Target, a bacterial DUF3795 domain-containing protein: MRQVAIALGTTIHPELIAPCGMNCAVCSHYLAFLNKIPLRKGITYCEGCRPTNKHCAMLRHKCQETLKLAEGEVDYCCDCDSYPCEKLSHLDRKYRERYGMSMIANLEEIRSLGLAEFIASQTDKYKCPRCGGLISVHNKKCFKCDKVVSWKE

Starting minibinder: QSLEHIKKLGKKFFDYLLEKKKKEAEEFGLDVEEYAKHALFHGFFFMFINGPDSSDLREAFIKFEGEEPTDEELEEILGEAYQFEVEYLEQ

Modelled complex:
């Protein structure tokens, strides 16, 4: 049954859960990649923070512990000695205010419930009721059903 | 708005964003140039995918011009600002 649901297009691979607690599977950058949304010249797709590690402006360049993440010394910001650092707290406040989503709350859920249960809850929370795909946390749209394109039609 | 004016606003908006990102880098003790390039790349992609109202562009326009922009003006200004960002990232 779970394999059938995955085959129908609702799959959150664990590596899509970023060190900061962002679920990249519901990020517009990743969903543009997954749905091959036409982009303007010069823009490259984001395949997620962990898989590519070079498309995450919020952590790669803001975190003084970037080498620790890249070298595997911590898996999540909640495992960092500085948690919750000023950079993470700033990002968390921005997301709470703009998107109704908390990186820190996600990290606490991962710590208390484990990654598998967190992913299951994220899948339910962002599931498109029409097609079973994922809804973007940024624009609240299903990229397939709402026919998301760039700002140009 | 004339094409020349739209290009001027595109430059102003790009410069506004660049300065904002450079100040953020300085505040957090980050490499200024590397941070600004990465933040601009994500910011412009975000605006393209989510629309111009998902950014500071409307607020910046009101600051620059003293009036509300049309959606067409925002799209044109974003397109011009993007050309400056492409050039900046290539250096």
């Amino acid at each position: 049954m779970r394999q059938v649901a995955i085959a129908l297009g609702t799959t959150i691979h664990p590596e899509l859960i970023a060190p900061c607690g962002m679920n990249c599977a519901v990020c517009s950058h990743y969903l543009a990649f997954l749905n091959k949304i036409p982009l303007r010249k010069g823009i490259t797709y984001c395949e997620g923070c962990r898989p590519t590690n070079k498309h995450c402006a919020m952590l790669r360049h803001k975190c003084q512990e970037t080498l620790k993440l890249a070298e595997g010394e911590v898996d999540y910001c909640c495992d960092c000695d500085s948690y919750p650092c000023e950079k993470l707290s700033h990002l968390d406040r921005k997301y709470r205010e703009r998107y109704g989503m908390s990186m820190i709350a996600n990290l606490e859920e991962i710590r208390s419930l484990g990654l598998a249960e967190f992913i299951a809850s994220q899948t339910d929370k962002y599931k498109c009721p029409r097609c079973g795909g994922l809804i973007s946390v940024h624009n609240k749209k299903c990229f397939k059903c709402d026919k998301v394109v760039s700002w140009k039609e | 708005q004339s094409l020349e004016h739209i290009k001027k606003l595109g430059k102003k908006f790009f410069d506004y964003l660049l300065e904002k990102k450079k100040k953020e880098a300085e505040e957090f003790g980050l490499d200024v140039e590397e941070y600004a390039k990465h933040a601009l790349f994500h910011g412009f992609f975000f605006m393209f995918i989510n629309g111009p109202d998902s950014s500071d562009l409307r607020e910046a326009f009101i600051k620059f011009e003293g009036e509300e922009p049309t959606d067409e003006e925002l799209e044109e200004i974003l397109g011009e600002a993007y050309q400056f960002e492409v050039e900046y990232l290539e250096q």

Nothing was measured; all structures and effects on binding were predicted by a model.

## Variant 1: Phe46→Asp/Leu74→Met

Binder Phe46, in helix 2, rested against target His138, while Leu74, in the binder's helix 4, had no consistent partner. Replacing them with aspartate and methionine lowered predicted affinity relative to the template (the best design so far, here the starting one). The variant could not be placed reliably on the target, and neither edit could be blamed alone.

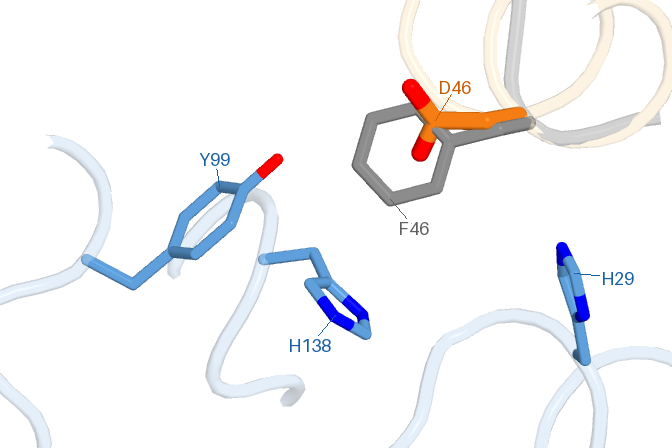
Phe46→Asp overlaid on the template's pose, with the old side chain gray, the new one orange, and target His29, Tyr99 and His138 blue. Only one of the repeated predictions is pictured each time, with dashes for its possible hydrogen bonds; the text follows the consensus of the predictions, so the two can differ.

## Variant 2: Ile49→Tyr

Binder Ile49, in helix 2, lay against target Phe143. Tyrosine here likely made a looser binder than the template. No dependable pose emerged to show why the larger ring fared poorly in this sequence.

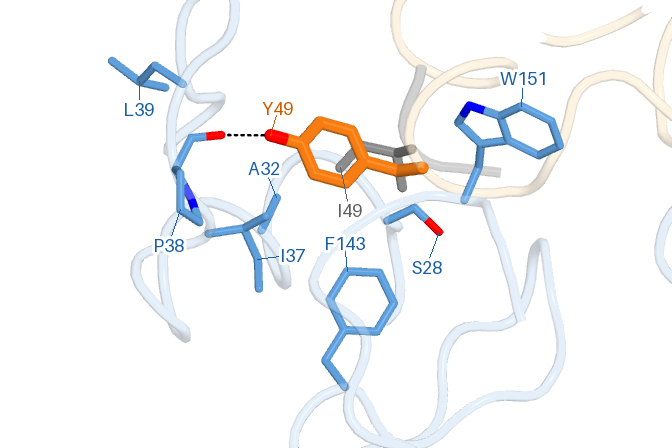
Ile49→Tyr with target Ser28, Ala32, Leu39, Phe143 and Trp151.

## Variant 3: Gln83→Ile

Gln83, in the binder's helix 4, made no lasting target contact. The isoleucine variant was flagged as probably looser than the template. Its placement was uncertain, and the contacts did not explain the loss.

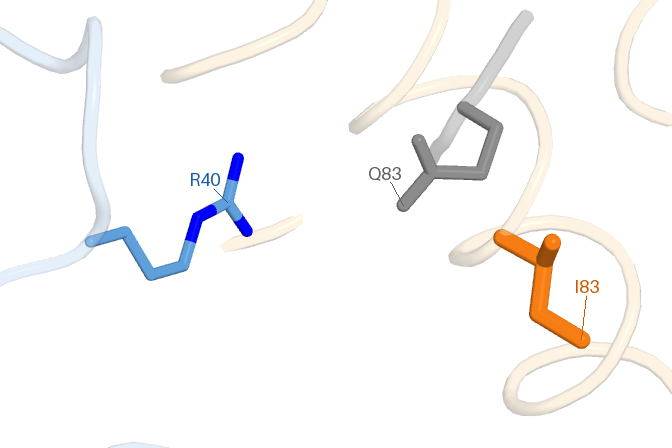
Gln83→Ile with target Arg40.

## Variant 4: His42→Thr/Asn50→His

In binder helix 2, His42 hydrogen-bonded to target His29 and touched target His55, while Asn50 hydrogen-bonded to target Ser28 and Asn139. With both edits, predicted binding came out weaker than the template's. No reliable complex was obtained. Disrupted hydrogen bonds were a plausible cause, though either edit could have been responsible.

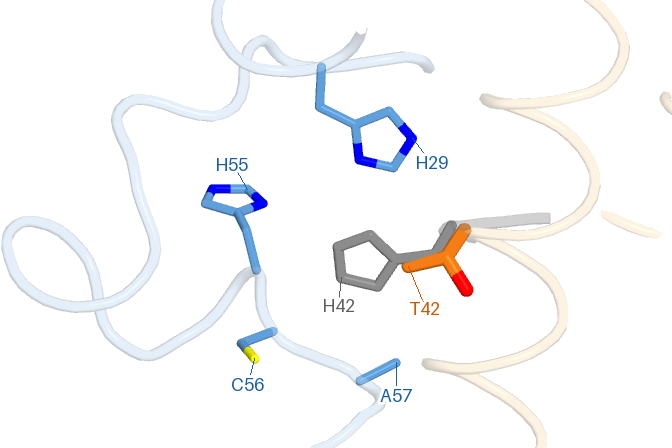
His42→Thr overlaid on the template's pose, with target His29, His55, Cys56 and Ala57.

## Variant 5: Ile49→Asp

Aspartate replaced binder Ile49, the neighbour of target Phe143. Modelled engagement of the target waned, and no clear pose remained. A short, charged side chain probably suited these largely nonpolar surroundings poorly.

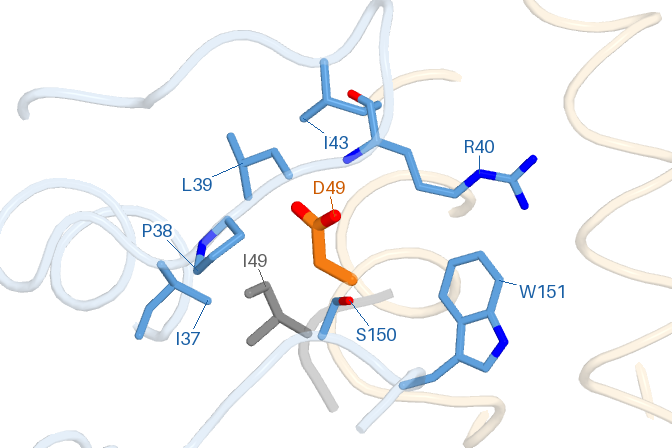
Ile49→Asp overlaid on the template's pose, with target Pro38, Leu39, Arg40 and Trp151.

## Variant 6: Glu85→Tyr

Binder Glu85, in helix 4, had no regular partner on the target. Tyrosine raised predicted affinity, and this variant became the template. Tyr85 also lacked a stable contact, but binder Ile49 now met target Ser150, and binder Pro52 met target Trp151. Binder Lys21 also came near target Lys94, a potentially repulsive pairing. The benefit may have been indirect, through a shift in how the binder sat.

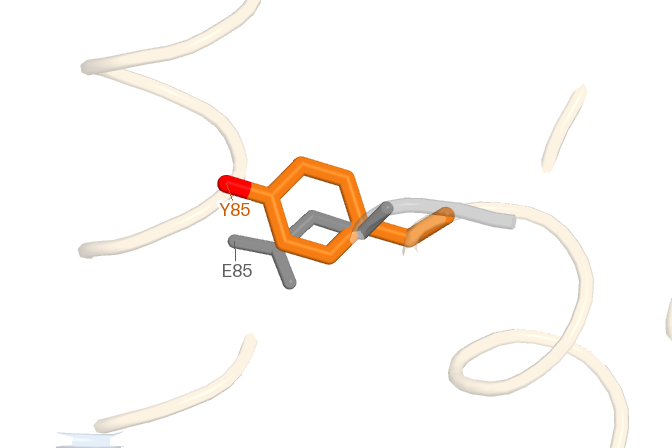
Glu85→Tyr, with no target residue near enough to draw.

## Variant 7: Phe41→Thr/Gly79→Glu

Binder Phe41, in helix 2, leaned on target Ile43 and His55; binder Gly79, in helix 4, held no persistent contact. The paired edits likely made a tighter binder, and both entered the template.

Thr41 only grazed target Gly42 and Ile43, while Glu79 formed a salt bridge with target Arg40. Target Lys41 gained packing from binder Val86 and a salt bridge from binder Glu90. Binder Phe28 replaced Leu30 against target Lys62, binder Lys21 left target Lys94, and binder Ile49 lost target Ser150. Better charge matching with the target's basic loop may have helped, but neither edit was tested alone.

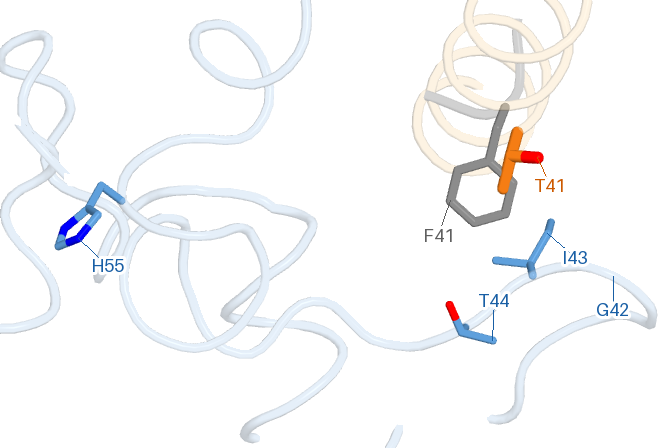
Phe41→Thr with target Gly42, Ile43, Thr44 and His55.

## Variant 8: Phe46→Asp

Binder Phe46 now sat against target Tyr99 and His138. Aspartate alone was flagged as probably indistinguishable from the template and was not kept. Asp46 merely brushed target His29 and Tyr99, suggesting that the ring was dispensable here. Because the template had changed, this did not pin the loss in variant 1 on Leu74→Met.

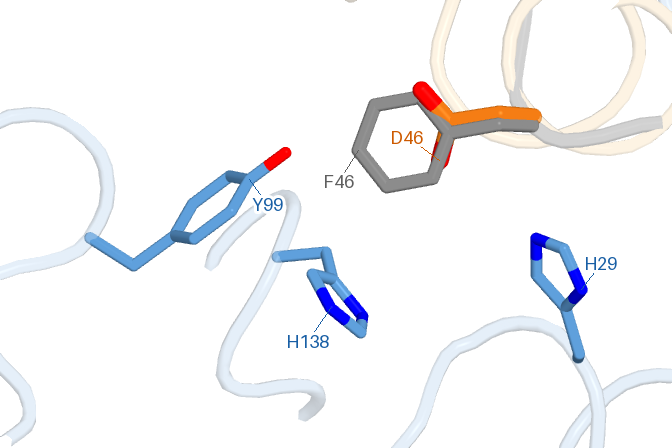
Phe46→Asp with target His29, Tyr99 and His138.

## Variant 9: Gly51→Lys

Binder Gly51, in the loop after helix 2, lightly touched target Trp151. With lysine, predicted binding came out about equal, and the template stayed. Lys51 lay against that tryptophan, but the extra contact apparently brought no net benefit.

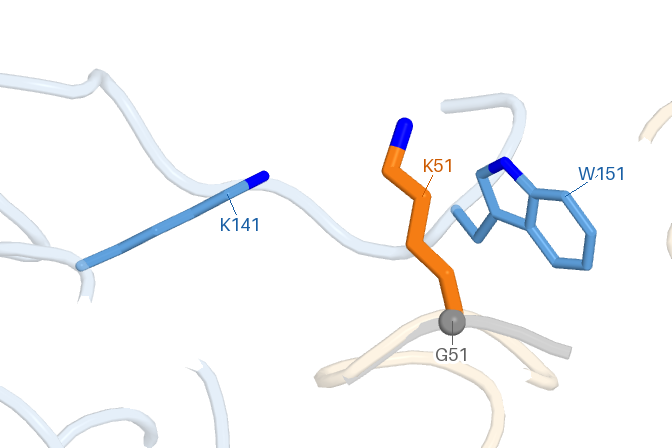
Gly51→Lys with target Lys141 and Trp151.

## Variant 10: Ile49→Tyr

In the current template, binder Ile49 contacted target Ala32 and Phe143. With tyrosine, modelled engagement intensified, and the edit was carried forward.

Tyr49 hydrogen-bonded to the backbone of target Pro38 and Arg40 and nestled against target Leu39, Val149 and Ser150. Binder Thr41 gained a hydrogen bond to the backbone of target Thr44, while binder Phe44 and Phe45 reached target Ile43 and Ser28, respectively. Tyrosine probably suited the site by combining a broad packing surface with a polar tip. Since the same edit lost in variant 2, its value apparently depended on the edits adopted in between.

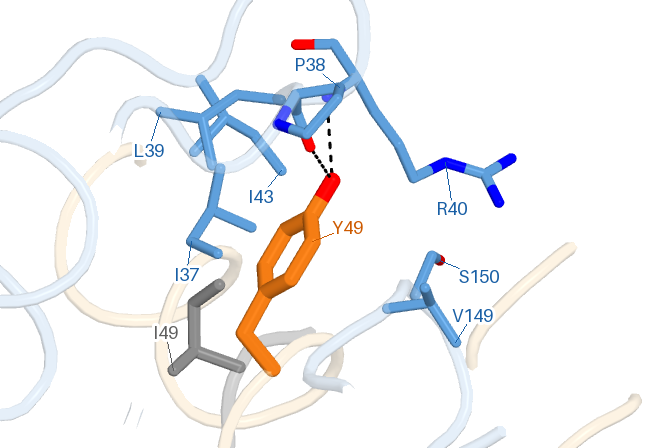
Ile49→Tyr with target Pro38, Leu39, Arg40, Val149 and Ser150.

## Variant 11: Phe48→Asp/Tyr49→Asp

Binder Phe48, in helix 2, contacted target Arg40 and Ile43 and shared a backbone hydrogen bond with target Trp151. Binder Tyr49 bridged the target loops carrying Leu39 and Val149. Changing both to aspartate lowered predicted affinity sharply, leaving no trustworthy pose. Lost aromatic packing and the cost of burying charges were likely causes, with each edit's share unknown.

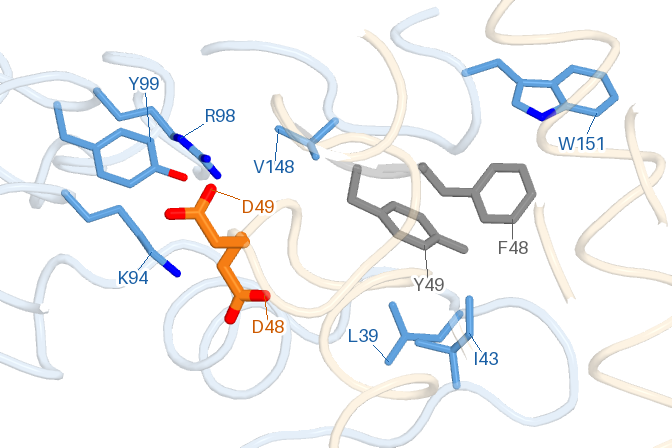
Phe48→Asp/Tyr49→Asp overlaid on the template's pose, with target Leu39, Ile43, Val148 and Trp151.

## Variant 12: Phe46→Pro/Tyr49→Pro

Binder Phe46 touched target Ser28, His29 and His138, and binder Tyr49 held the backbone of target Pro38 and Arg40. Prolines at both positions likely made a far looser binder. The model could not settle on a placement. Proline lacks a backbone amide hydrogen, so the edits may have distorted helix 2 as well as removing its contacts there.

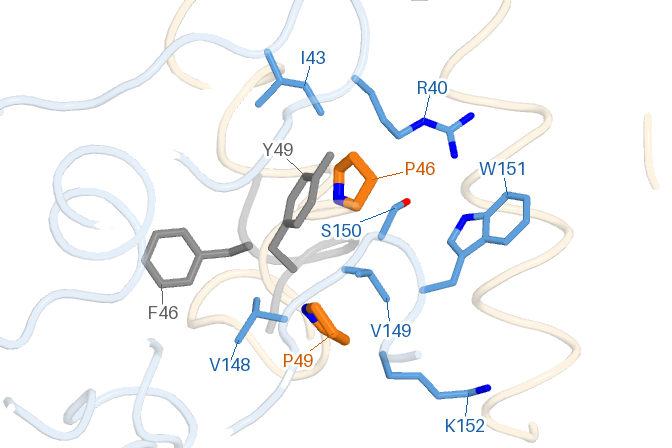
Phe46→Pro/Tyr49→Pro overlaid on the template's pose, with target Arg40, Ile43, Val149 and Trp151.

## Variant 13: Phe28→Ile

Binder Phe28, in helix 1, rested on target His61 and Lys62. Isoleucine was flagged as probably indistinguishable from the template and was not adopted. Ile28 kept only the His61 contact, while binder Tyr82 gained one with target Lys41. The ring's reach to Lys62 seemed to matter little.

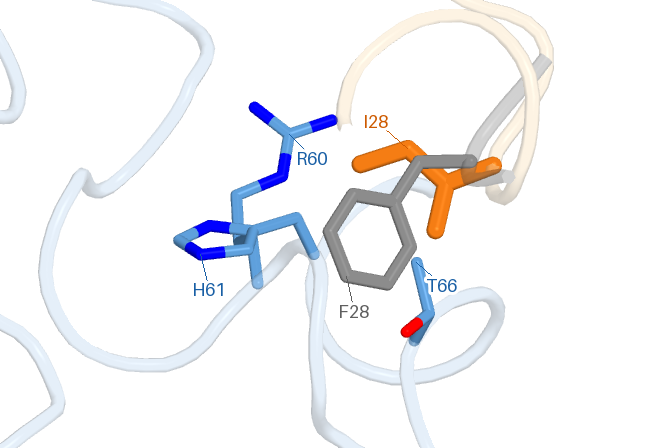
Phe28→Ile, the template overlaid on the variant's pose, with target Arg60, His61 and Thr66.

## Variant 14: Phe45→Leu

Binder Phe45, in helix 2, sat among target Ser28, His29, Ala32, Leu39 and Ile43. With leucine, predicted binding came out far weaker than the template's.

Leu45 retained only His29 and Ile43. Binder Thr41, Phe44 and Phe46 lost their respective contacts with target Thr44, Ile43 and Ser28, and new hydrogen bonds to target His29 and Asn139 did not compensate. Hydrophobicity alone seemed insufficient: the site probably needed the breadth of the ring to seat the helix.

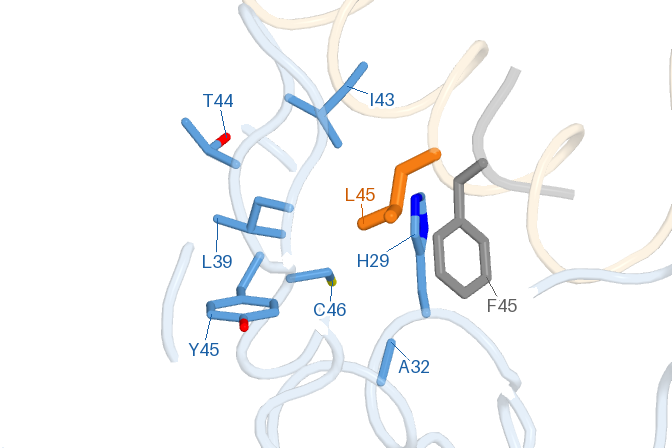
Phe45→Leu with target His29, Ala32, Leu39 and Ile43.

## Variant 15: Phe48→Arg

Binder Phe48 laid its ring against target Arg40 and Ile43, its backbone bonded to that of target Trp151. With arginine, modelled engagement waned. Arg48 preserved the backbone bond and touched target Ser150, but gave up the ring's packing and brought a positive charge near target Arg40. Binder Phe46 also lost target Ser28. Repulsion and poorer packing probably both contributed.

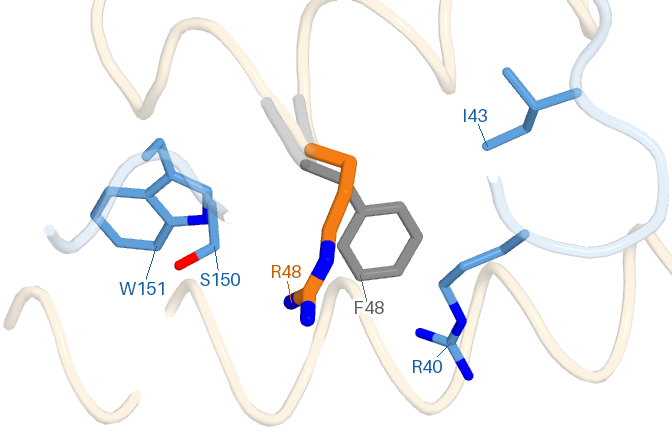
Phe48→Arg with target Arg40, Ile43, Ser150 and Trp151.

## Variant 16: Phe28→Gln

Glutamine replaced binder Phe28, which touched target His61 and Lys62. Predicted affinity was neither raised nor lowered, so the template stood. Gln28 stayed against His61 and hydrogen-bonded to its backbone. Together with the isoleucine result, this suggested a position tolerant of both polar and nonpolar side chains.

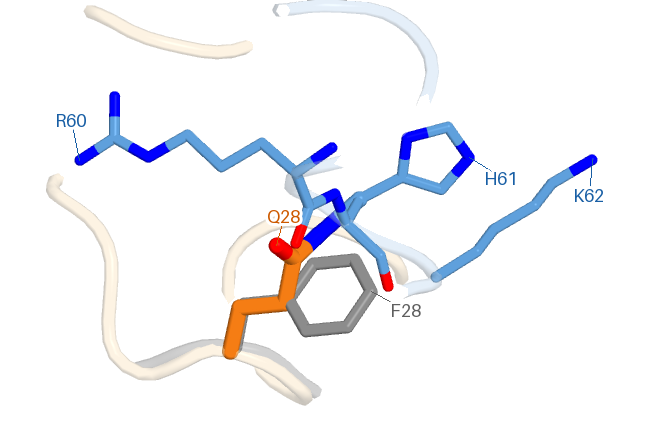
Phe28→Gln, the template overlaid on the variant's pose, with target Arg60, His61 and Lys62.

## Variant 17: Tyr49→Asp/Asn50→Gln

Binder Tyr49 hydrogen-bonded to target Pro38 and Arg40, and binder Asn50 to target Ser28 and Asn139. The two edits likely made a much looser binder, for which no credible pose was found. Aspartate probably could not span the tyrosine's site, and the longer glutamine may have misplaced its amide, but their effects were not separated.

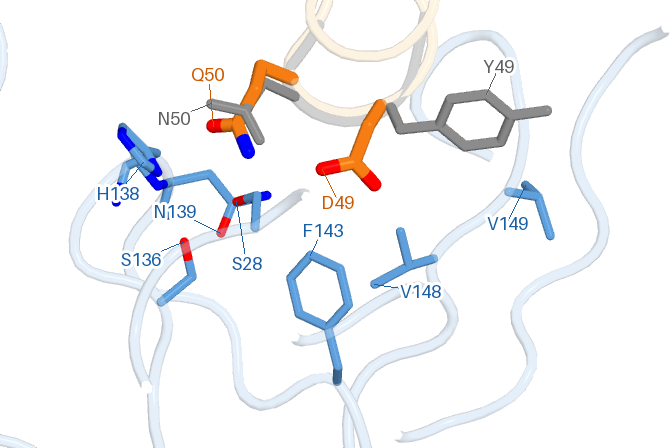
Tyr49→Asp/Asn50→Gln overlaid on the template's pose, with target Ser28, Asn139, Phe143 and Val149.

## Variant 18: Glu34→Trp/Tyr49→Glu

In binder helix 2, Glu34 had no sustained target contact, whereas Tyr49 lay against target Leu39, Val149 and Ser150. The variant was flagged as probably far looser than the template. Its pose was unresolved. The loss fitted the other variants with an acid at position 49, although the tryptophan could also have contributed.

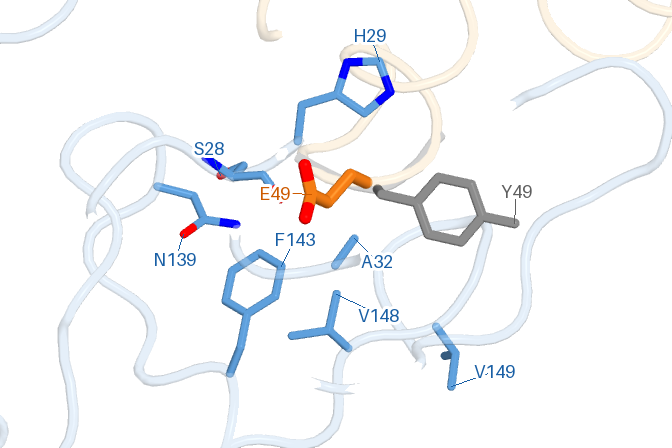
Tyr49→Glu overlaid on the template's pose, with target Ala32, Asn139, Phe143 and Val149.

## What the predictions favored

Variant 10 was the best overall and was predicted to bind far better than the start. It carried Phe41→Thr/Ile49→Tyr/Gly79→Glu/Glu85→Tyr.

Final sequence: QSLEHIKKLGKKFFDYLLEKKKKEAEEFGLDVEEYAKHALTHGFFFMFYNGPDSSDLREAFIKFEGEEPTDEELEEILEEAYQFYVEYLEQ

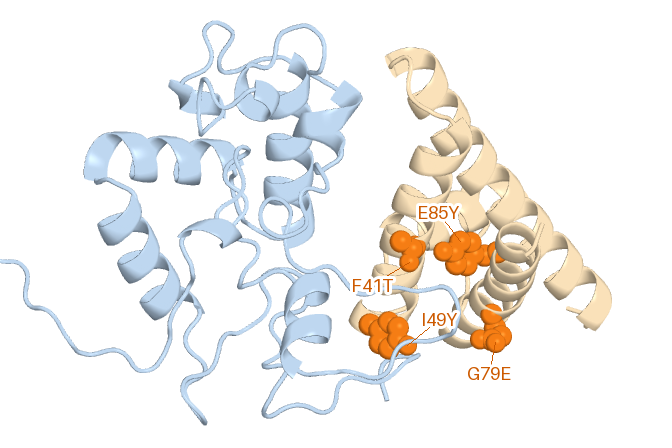
The whole final complex, with the target pale blue, the binder pale orange and side chains that differ from the start as orange spheres.

The predictions favored an aromatic face on binder helix 2: Phe45 against target Ala32, Leu39 and Ile43, Phe48 against target Arg40 and Ile43, and Tyr49 bonded to the backbone of target Pro38 and Arg40. That tyrosine helped only in the template already carrying Thr41, Glu79 and Tyr85. Polar binder residues flanked the rings, with Thr41 hydrogen-bonding to the backbone of target Gly42 and Thr44, His42 to target His29, and Asn50 to target Ser28 and Asn139, though none of these was edited alone.

On binder helix 4, the favored design matched acids to the target's basic loops. Glu75, Glu79 and Glu90 paired with target Lys152, Arg40 and Lys41, respectively, while binder Tyr82 and Tyr85 bonded to the backbone of target Lys41 and Gly42. Binder Asp56, in helix 3, paired with target Arg98. Binder positions 28 and 51 tolerated the edits tried, as did position 46 when aspartate was introduced alone.

The predictions argued against shrinking binder Phe45 to leucine, putting a positive charge at position 48 beside target Arg40, placing an acid at position 49, or introducing prolines into helix 2.